The starting design was an 86-residue minibinder, modelled against an archaeal transcriptional regulator of the AsnC family. It sat with two helices against the target's β-sheet and its second strand beside the target's last strand.

Target sequence: MAKISAFLLIQTEVGSERNVYGRLSQIEEVDFLYELFGEWDIIAKVDVESVEALDGFISDNVRTINGVKLTSTVIISR

Starting binder: SNGKVTLTIRRSFKIKDENGEEVIGEMEITLEIPESKFTEKKRLKIIAAAKKIMDKFGEKVLKGELSDKDKKELAKSLKELAKLAQ

In silico complex, binder last:
Amino acid sequence: MAKISAFLLIQTEVGSERNVYGRLSQIEEVDFLYELFGEWDIIAKVDVESVEALDGFISDNVRTINGVKLTSTVIISR
Amino acid sequence: SNGKVTLTIRRSFKIKDENGEEVIGEMEITLEIPESKFTEKKRLKIIAAAKKIMDKFGEKVLKGELSDKDKKELAKSLKELAKLAQ
């Protein structure tokens, strides 16, 4: 089964950093998560089944988290 | 269109799969740059920075072999790349 990995660069609203980090850490597709030092940005590595699944995952599971402003740079592995 | 330019940087790698067979892996970095800040000089800077990230981490990302140290370094590098794109 094909597996896609992507890195999401997530920008948060001021003061929402802990909420967004906490919510992301509970998501099964999130392989690892780093809060970037001294900043409100988060990087998440996510593993999903396809590019289509990646788009759905972001819209349904990431952008729905209260406080996400999302500015992304994405690496898509093949 | 929305006042942003999309820049995509691609790189191919020869890697071995789980069975020891040579395959071609591809890595993409996609960035959005404000149109008002998009210059050829900035574009070339971003491409160079993205290629350095791919050179250093690309094979490990494609093979799923990032150490904890690699993960931290990659995260810092991607943040710096995103800042160049702002």
């Amino acid at each position: 089964m094909a597996k896609i990995s992507a890195f999401l660069l997530i920008q948060t609203e001021v003061g929402s950093e802990r909420n967004v980090y906490g919510r992301l850490s509970q998501i099964e597709e999130v392989d690892f998560l780093y809060e970037l030092f001294g900043e409100w940005d988060i990087i998440a590595k996510v593993d999903v089944e396809s590019v289509e699944a990646l788009d759905g995952f972001i819209s349904d599971n990431v952008r729905t988290i209260n406080g996400v402003k999302l500015t992304s740079t994405v690496i898509i592995s093949r | 269109s929305n006042g942003k330019v999309t820049l995509t940087i691609r790189r191919s790698f020869k890697i071995k799969d789980e069975n020891g067979e040579e395959v071609i892996g591809e890595m993409e970095i996609t960035l959005e740059i404000p149109e008002s800040k998009f210059t050829e000089k900035k574009r070339l800077k971003i491409i160079a920075a993205a290629k350095k990230i791919m050179d250093k981490f690309g094979e490990k990302v494609l093979k799923g072999e990032l150490s904890d140290k690699d993960k931290k370094e990659l995260a810092k590098s991607l943040k710096e790349l995103a800042k160049l794109a702002q």

All structures and outcomes here were computed, so each verdict reflects a prediction about the interface, with no affinity measured.

Binder V61 in helix 1 and L74 and L78 in helix 2 gathered around target F7. Binder L66, in a loop, and K71 lay against target F32, while binder K71, K72 and A75 covered target Y34, and binder A75 and L78 met target I43. Salt bridges joined binder E26 to target R78 and binder K79 to target E39. Every swap below was made in the binder, with this design as the first lead.

Step 1, L62F/K71F/A82E, was predicted to impair binding. The model could not place the variant reliably, leaving its contacts unknown. Binder K71 had rested on target F32 and Y34, where a rigid ring may have fitted less easily than flexible lysine. A82E also put a charge near the hydrophobic target L9.

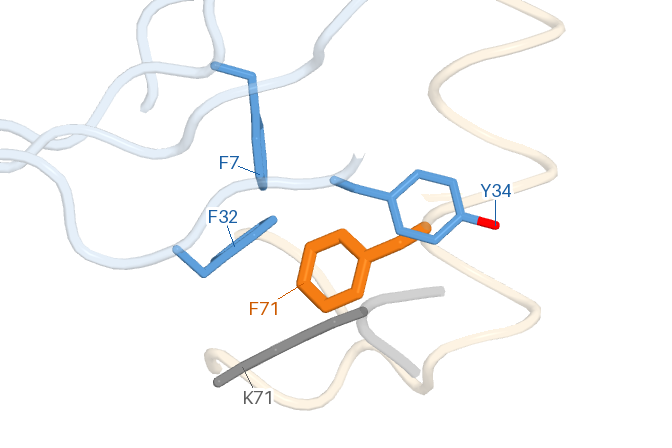
Binder K71F is shown by target F7, F32 and Y34, with the old side chain gray, the new one orange and target residues blue. In every panel, a dashed line is a polar contact in that particular model; some don't hold up in repeat predictions, and the text doesn't count them.

With E28D/A75Q/L78I in step 2, computed binding went down, and no dependable pose emerged. Binder A75 and L78 had together covered target Y34, I43 and F7. A polar glutamine or a β-branched isoleucine could have disturbed that patch, though the shorter acid on strand 2 may also have mattered.

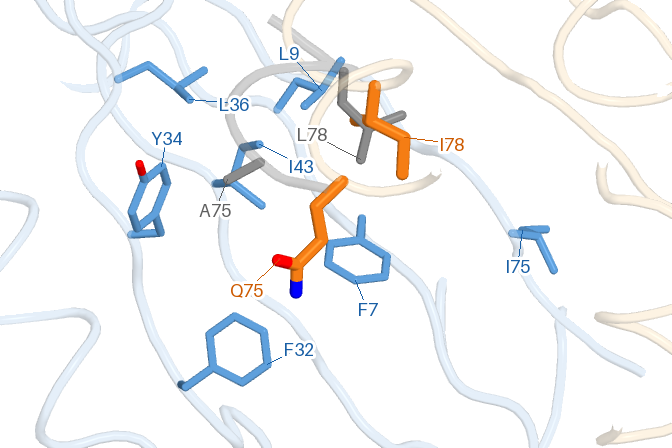
Binder L78I and A75Q appear with target F7, F32, Y34 and I43.

Step 3 tried I29G/L74K, which the model made less likely to bind and could not dock with confidence. Lysine put a charge where binder L74 had met the ring of target F7. Glycine removed a side chain that had grazed target V74 and I75, and may have loosened the binder's strand.

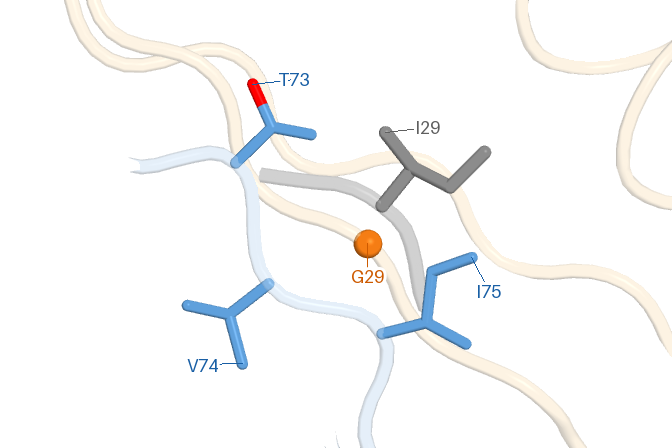
Binder I29G is laid onto the earlier pose beside target T73, V74 and I75.

In step 4, E28R/L62M/L66A lowered computed binding, leaving the pose uncertain. Binder E28 and L62 had only brushed the target, whereas L66 had leaned on target F32. Trimming that leucine plausibly cost hydrophobic contact, but its effect could not be separated from the others.

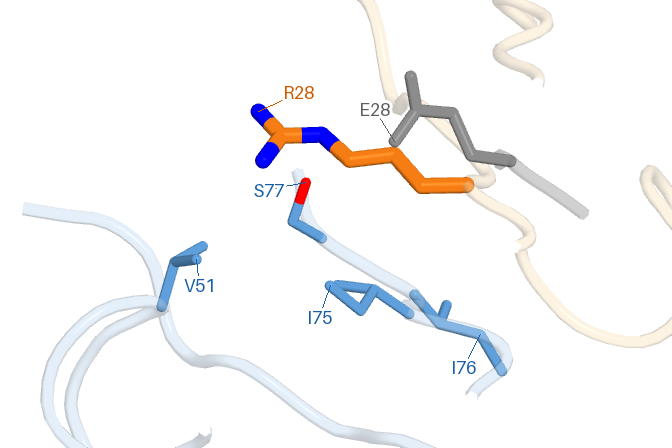
Binder E28R is drawn with target V51, I75, I76 and S77.

The I29W/A75Y pair of step 5 was predicted to impair binding. No trustworthy arrangement was found. Binder A75 had reached target Y34 and I43 with just a methyl group, suggesting little room for tyrosine, and tryptophan added further bulk near the target's last strand.

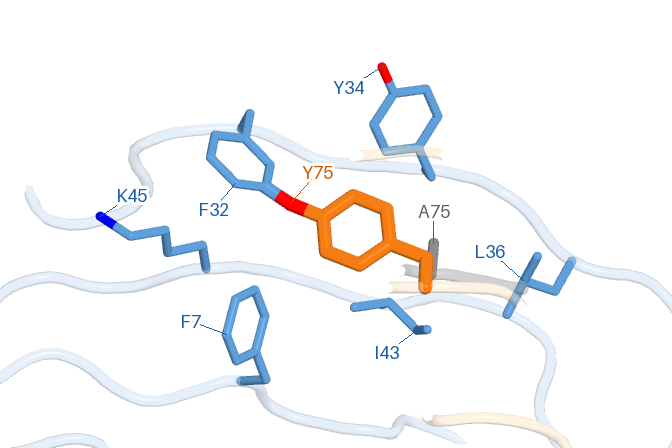
Binder A75Y is shown among target F7, F32, Y34, L36, I43 and K45.

Step 6, L66I/A75W, also sent computed binding down without a settled pose. Isoleucine reshaped the loop residue that had met target F32, and tryptophan probably crowded target Y34 and I43. Glutamine, tyrosine and tryptophan at binder position 75 had now all fared poorly, although always alongside other swaps.

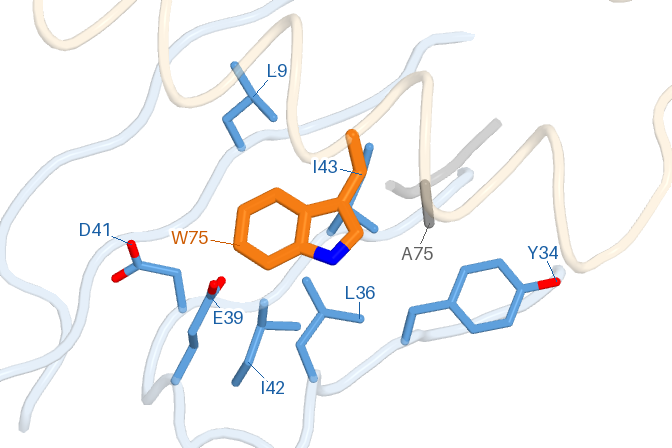
Binder A75W appears near target L9, Y34, L36, E39 and I43.

L31F/K79R in step 7 left computed binding about the same. Binder F31 made only a glancing contact with target V74, where leucine had made no lasting one. Binder R79 kept lysine's contact with target L36 and its hydrogen bond to the target F37 backbone, but traded the salt bridge to target E39 for contact with W40. That bridge therefore seemed dispensable. The starting design remained the current lead.

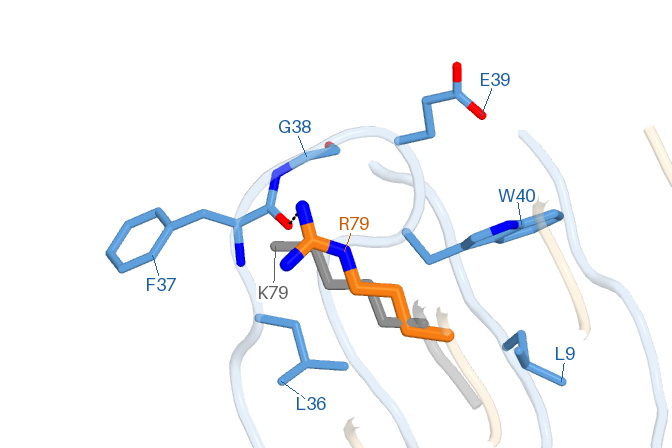
Binder K79R is drawn beside target L36, F37, E39 and W40.

Step 8, T30N/V61L/K79A, was predicted to improve binding and became the current lead. Binder T30 had only skimmed the target, but N30 formed a backbone hydrogen bond with target I75, as paired β-strands do. Binder L61 reached target K45, where valine had touched F7. Binder A79 gave up lysine's polar bonds to the target loop, and binder L66 left target F32. Strand pairing may have outweighed those losses, though a backbone bond did not show that asparagine itself was needed.

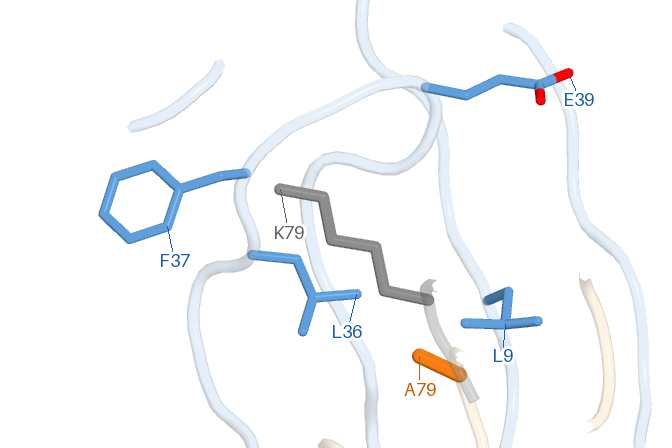
Binder K79A is shown with target L9, L36, F37 and E39.

With L61F/A75V in step 9, computed binding went up, and both swaps were carried forward. Binder F61 kept the contact with target K45 and added F7, an aromatic partner. Binder V75 sat on target Y34 and I43 as alanine had, perhaps filling the space more closely without the length of the residues tried earlier.

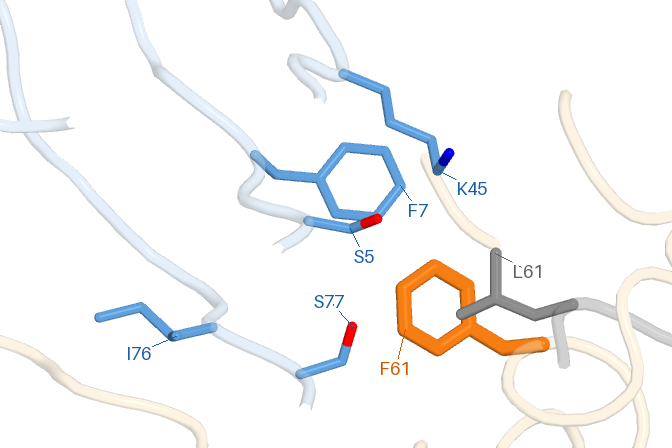
Binder L61F appears among target S5, F7, K45, I76 and S77.

Step 10, F61H/K71Y, was predicted to impair binding greatly. Binder H61 touched target I76 in place of F7 and K45, and binder Y71 kept target F32 but exchanged Y34 for K45. Both positions thus lost an aromatic partner, which a new contact between binder A82 and target L9 apparently did not offset.

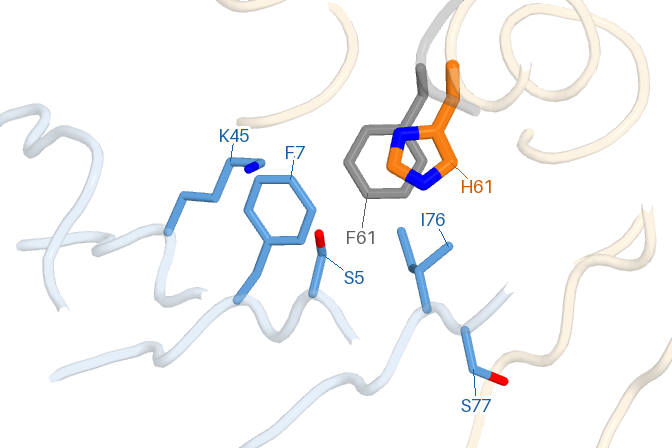
Binder F61H is drawn with target S5, F7, K45, I76 and S77.

K71V/K72E in step 11 made the design less likely to bind, by the model. Binder V71 still met target F32 and Y34, but binder E72 no longer held onto target Y34. Lysine's long hydrocarbon stem may suit that ring better than glutamate does. Binder R10 also came close to target R78, a possible source of repulsion.

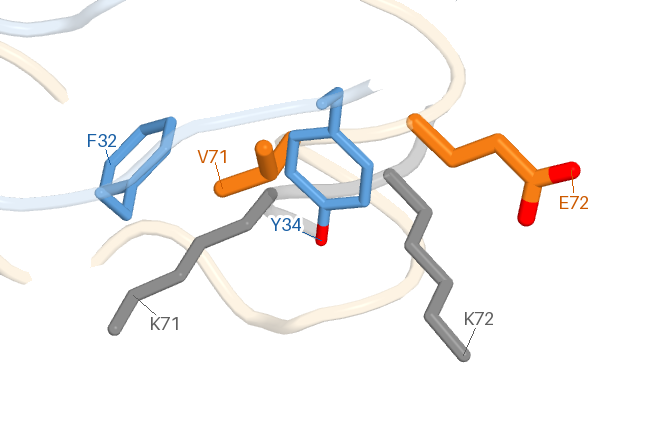
Binder K71V and K72E are shown beside target F32 and Y34.

In step 12, F61L/A82M raised computed binding sharply and became the current lead. Binder M82 rested on target L9, which alanine had scarcely reached, a natural fit for a long, flexible hydrophobic chain. Binder L61 met target F7, K45 and S77, and binder L62 settled on target S77, while binder L78 left target F7. This design differed from the step 8 lead only by A75V/A82M, so that pair jointly accounted for the predicted gain since then.

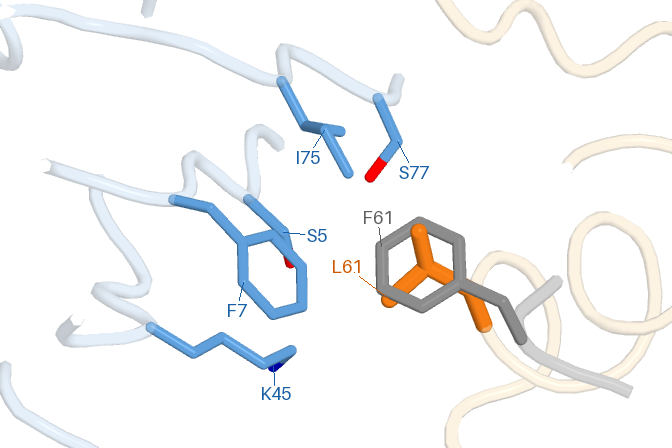
Binder F61L appears with target S5, F7, K45, I75 and S77.

Step 13, E26G/L61Q/L74Y, was much less likely to bind, by the model. Binder G26 kept the backbone bond to target R78, and binder Y74 kept target F7 while adding I75. Binder Q61 hydrogen-bonded to target S77 but left F7, and binder L62 lost target S77. Poorer hydrophobic cover from helix 1 or a floppier strand might have been responsible, but with contacts also gained elsewhere, the size of the drop was unexplained.

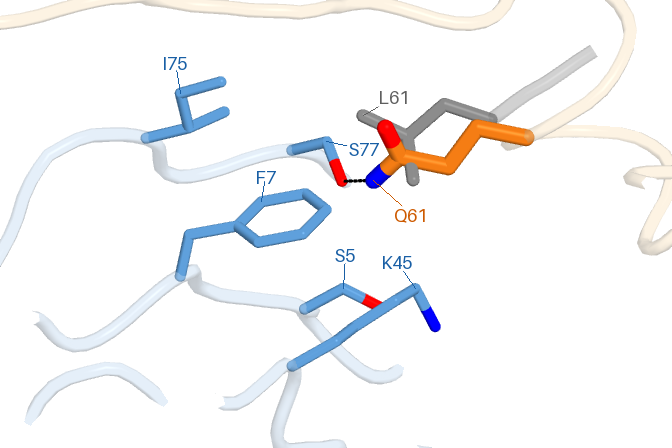
Binder L61Q is shown among target S5, F7, K45, I75 and S77.

With E26D/N30T/K72E in step 14, computed binding fell steeply. Binder D26 lost the backbone bond to target R78, and the strand pairing slipped by one residue: binder E28 bonded to target S77 instead of I76, and binder position 30 to target I75 instead of V74. Binder E72 still touched target Y34 this time, so the changed register seemed the likelier cause.

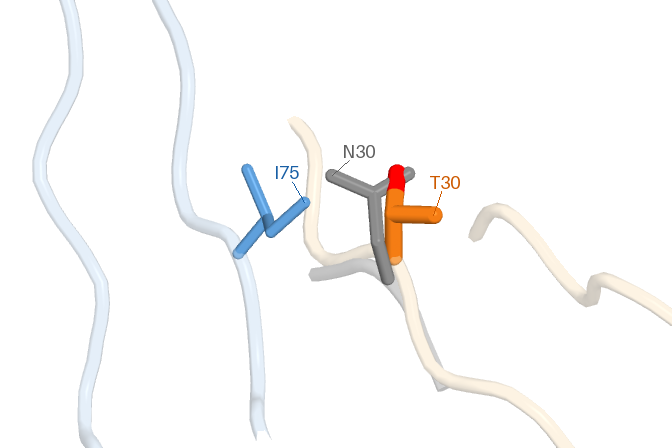
Binder N30T is drawn by target I75, with the old binder laid onto the new pose.

Step 15, A79K/M82A, was predicted to impair binding severely. Binder K79 restored the salt bridge to target E39 and touched target L36 and D41, while binder A82 hardly reached target L9. The pose moved, with binder E26 and E28 now bonding to the backbone of target S77 and I75 instead of R78 and I76. The salt bridge apparently could not make up for the lost methionine contact and the displaced strand.

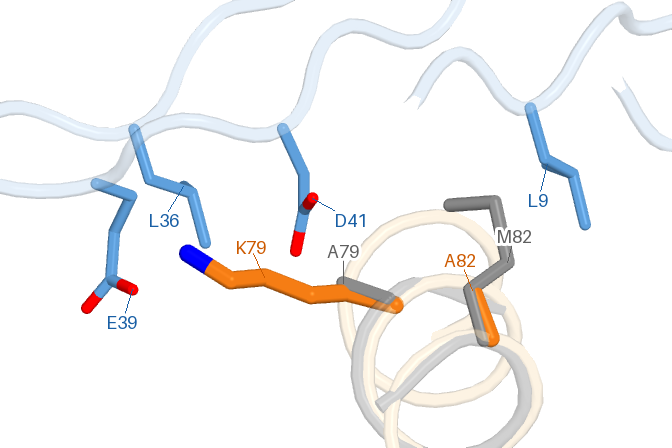
Binder A79K and M82A appear with target L9, L36, E39 and D41, the old binder laid onto the new pose.

I29R/V75A in step 16 took computed binding far down and gave no reliable pose. Arginine put a charge where binder I29 had lain against target I75, and alanine offered less surface to target Y34 and I43. Earlier leads had docked with binder A75, making arginine the stronger suspect.

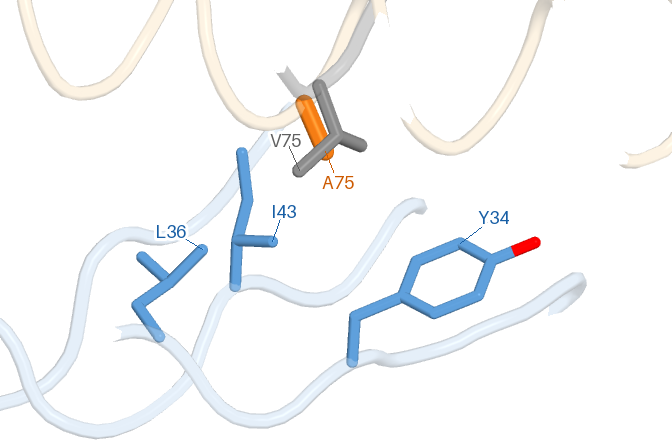
Binder V75A is shown beside target Y34, L36 and I43.

Step 17, I29V/V75S, made the design far less likely to bind, by the model. Binder V29 met target V74 instead of I75, and the backbone bonds from binder E26 and E28 to target R78 and I76 disappeared. Binder S75 still touched target Y34 and I43, but brought a hydroxyl to a largely nonpolar patch. Either swap could have unsettled the strand pairing.

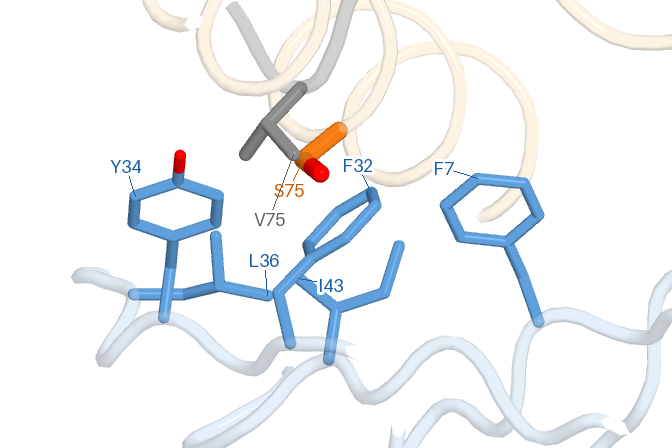
Binder V75S is drawn with target F7, F32, Y34, L36 and I43.

The best design overall was the lead from step 12, carrying T30N/V61L/A75V/K79A/A82M. It had a confidently modelled interface and was predicted to bind far better than the start.

Final binder: SNGKVTLTIRRSFKIKDENGEEVIGEMEINLEIPESKFTEKKRLKIIAAAKKIMDKFGEKLLKGELSDKDKKELVKSLAELMKLAQ

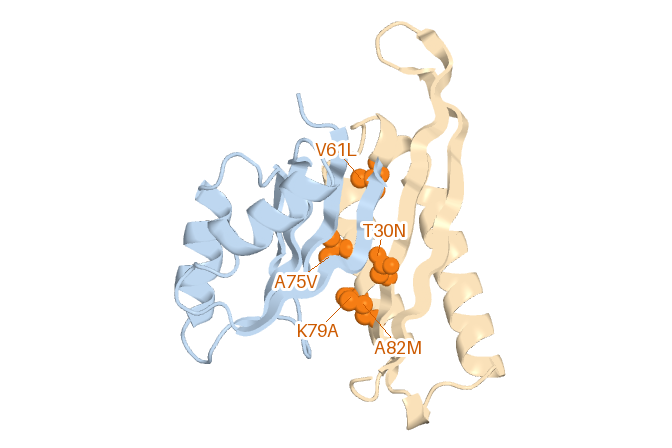
The final complex is shown with the target pale blue, the binder pale orange and the side chains changed from the start as orange spheres.

The predictions favored a binder that paired with the target's last strand in one register, with backbone bonds from binder E26, N30 and the intervening E28 to target R78, V74 and I76, respectively. Hydrophobic binder M27, I29 and L78 supported this by covering target I75. Across the sheet, they favored leucines at binder positions 61 and 74 on target F7, leucine at binder 62 by target S77 and R78, a compact valine at binder 75 on target Y34 and I43, and methionine at binder 82 reaching target L9. The lysines at binder 71 and 72 stayed over the target's F32/Y34 patch, and alanine sufficed at binder 79.

Because swaps came in groups, the cautions for single positions remained inferences. The predictions argued against long, bulky or polar residues at binder position 75, polar ones at 61, charges at 74 or 82, and replacing I29. Overall, they favored preserving the strand register and close hydrophobic fit over gaining a salt bridge to the target's loop.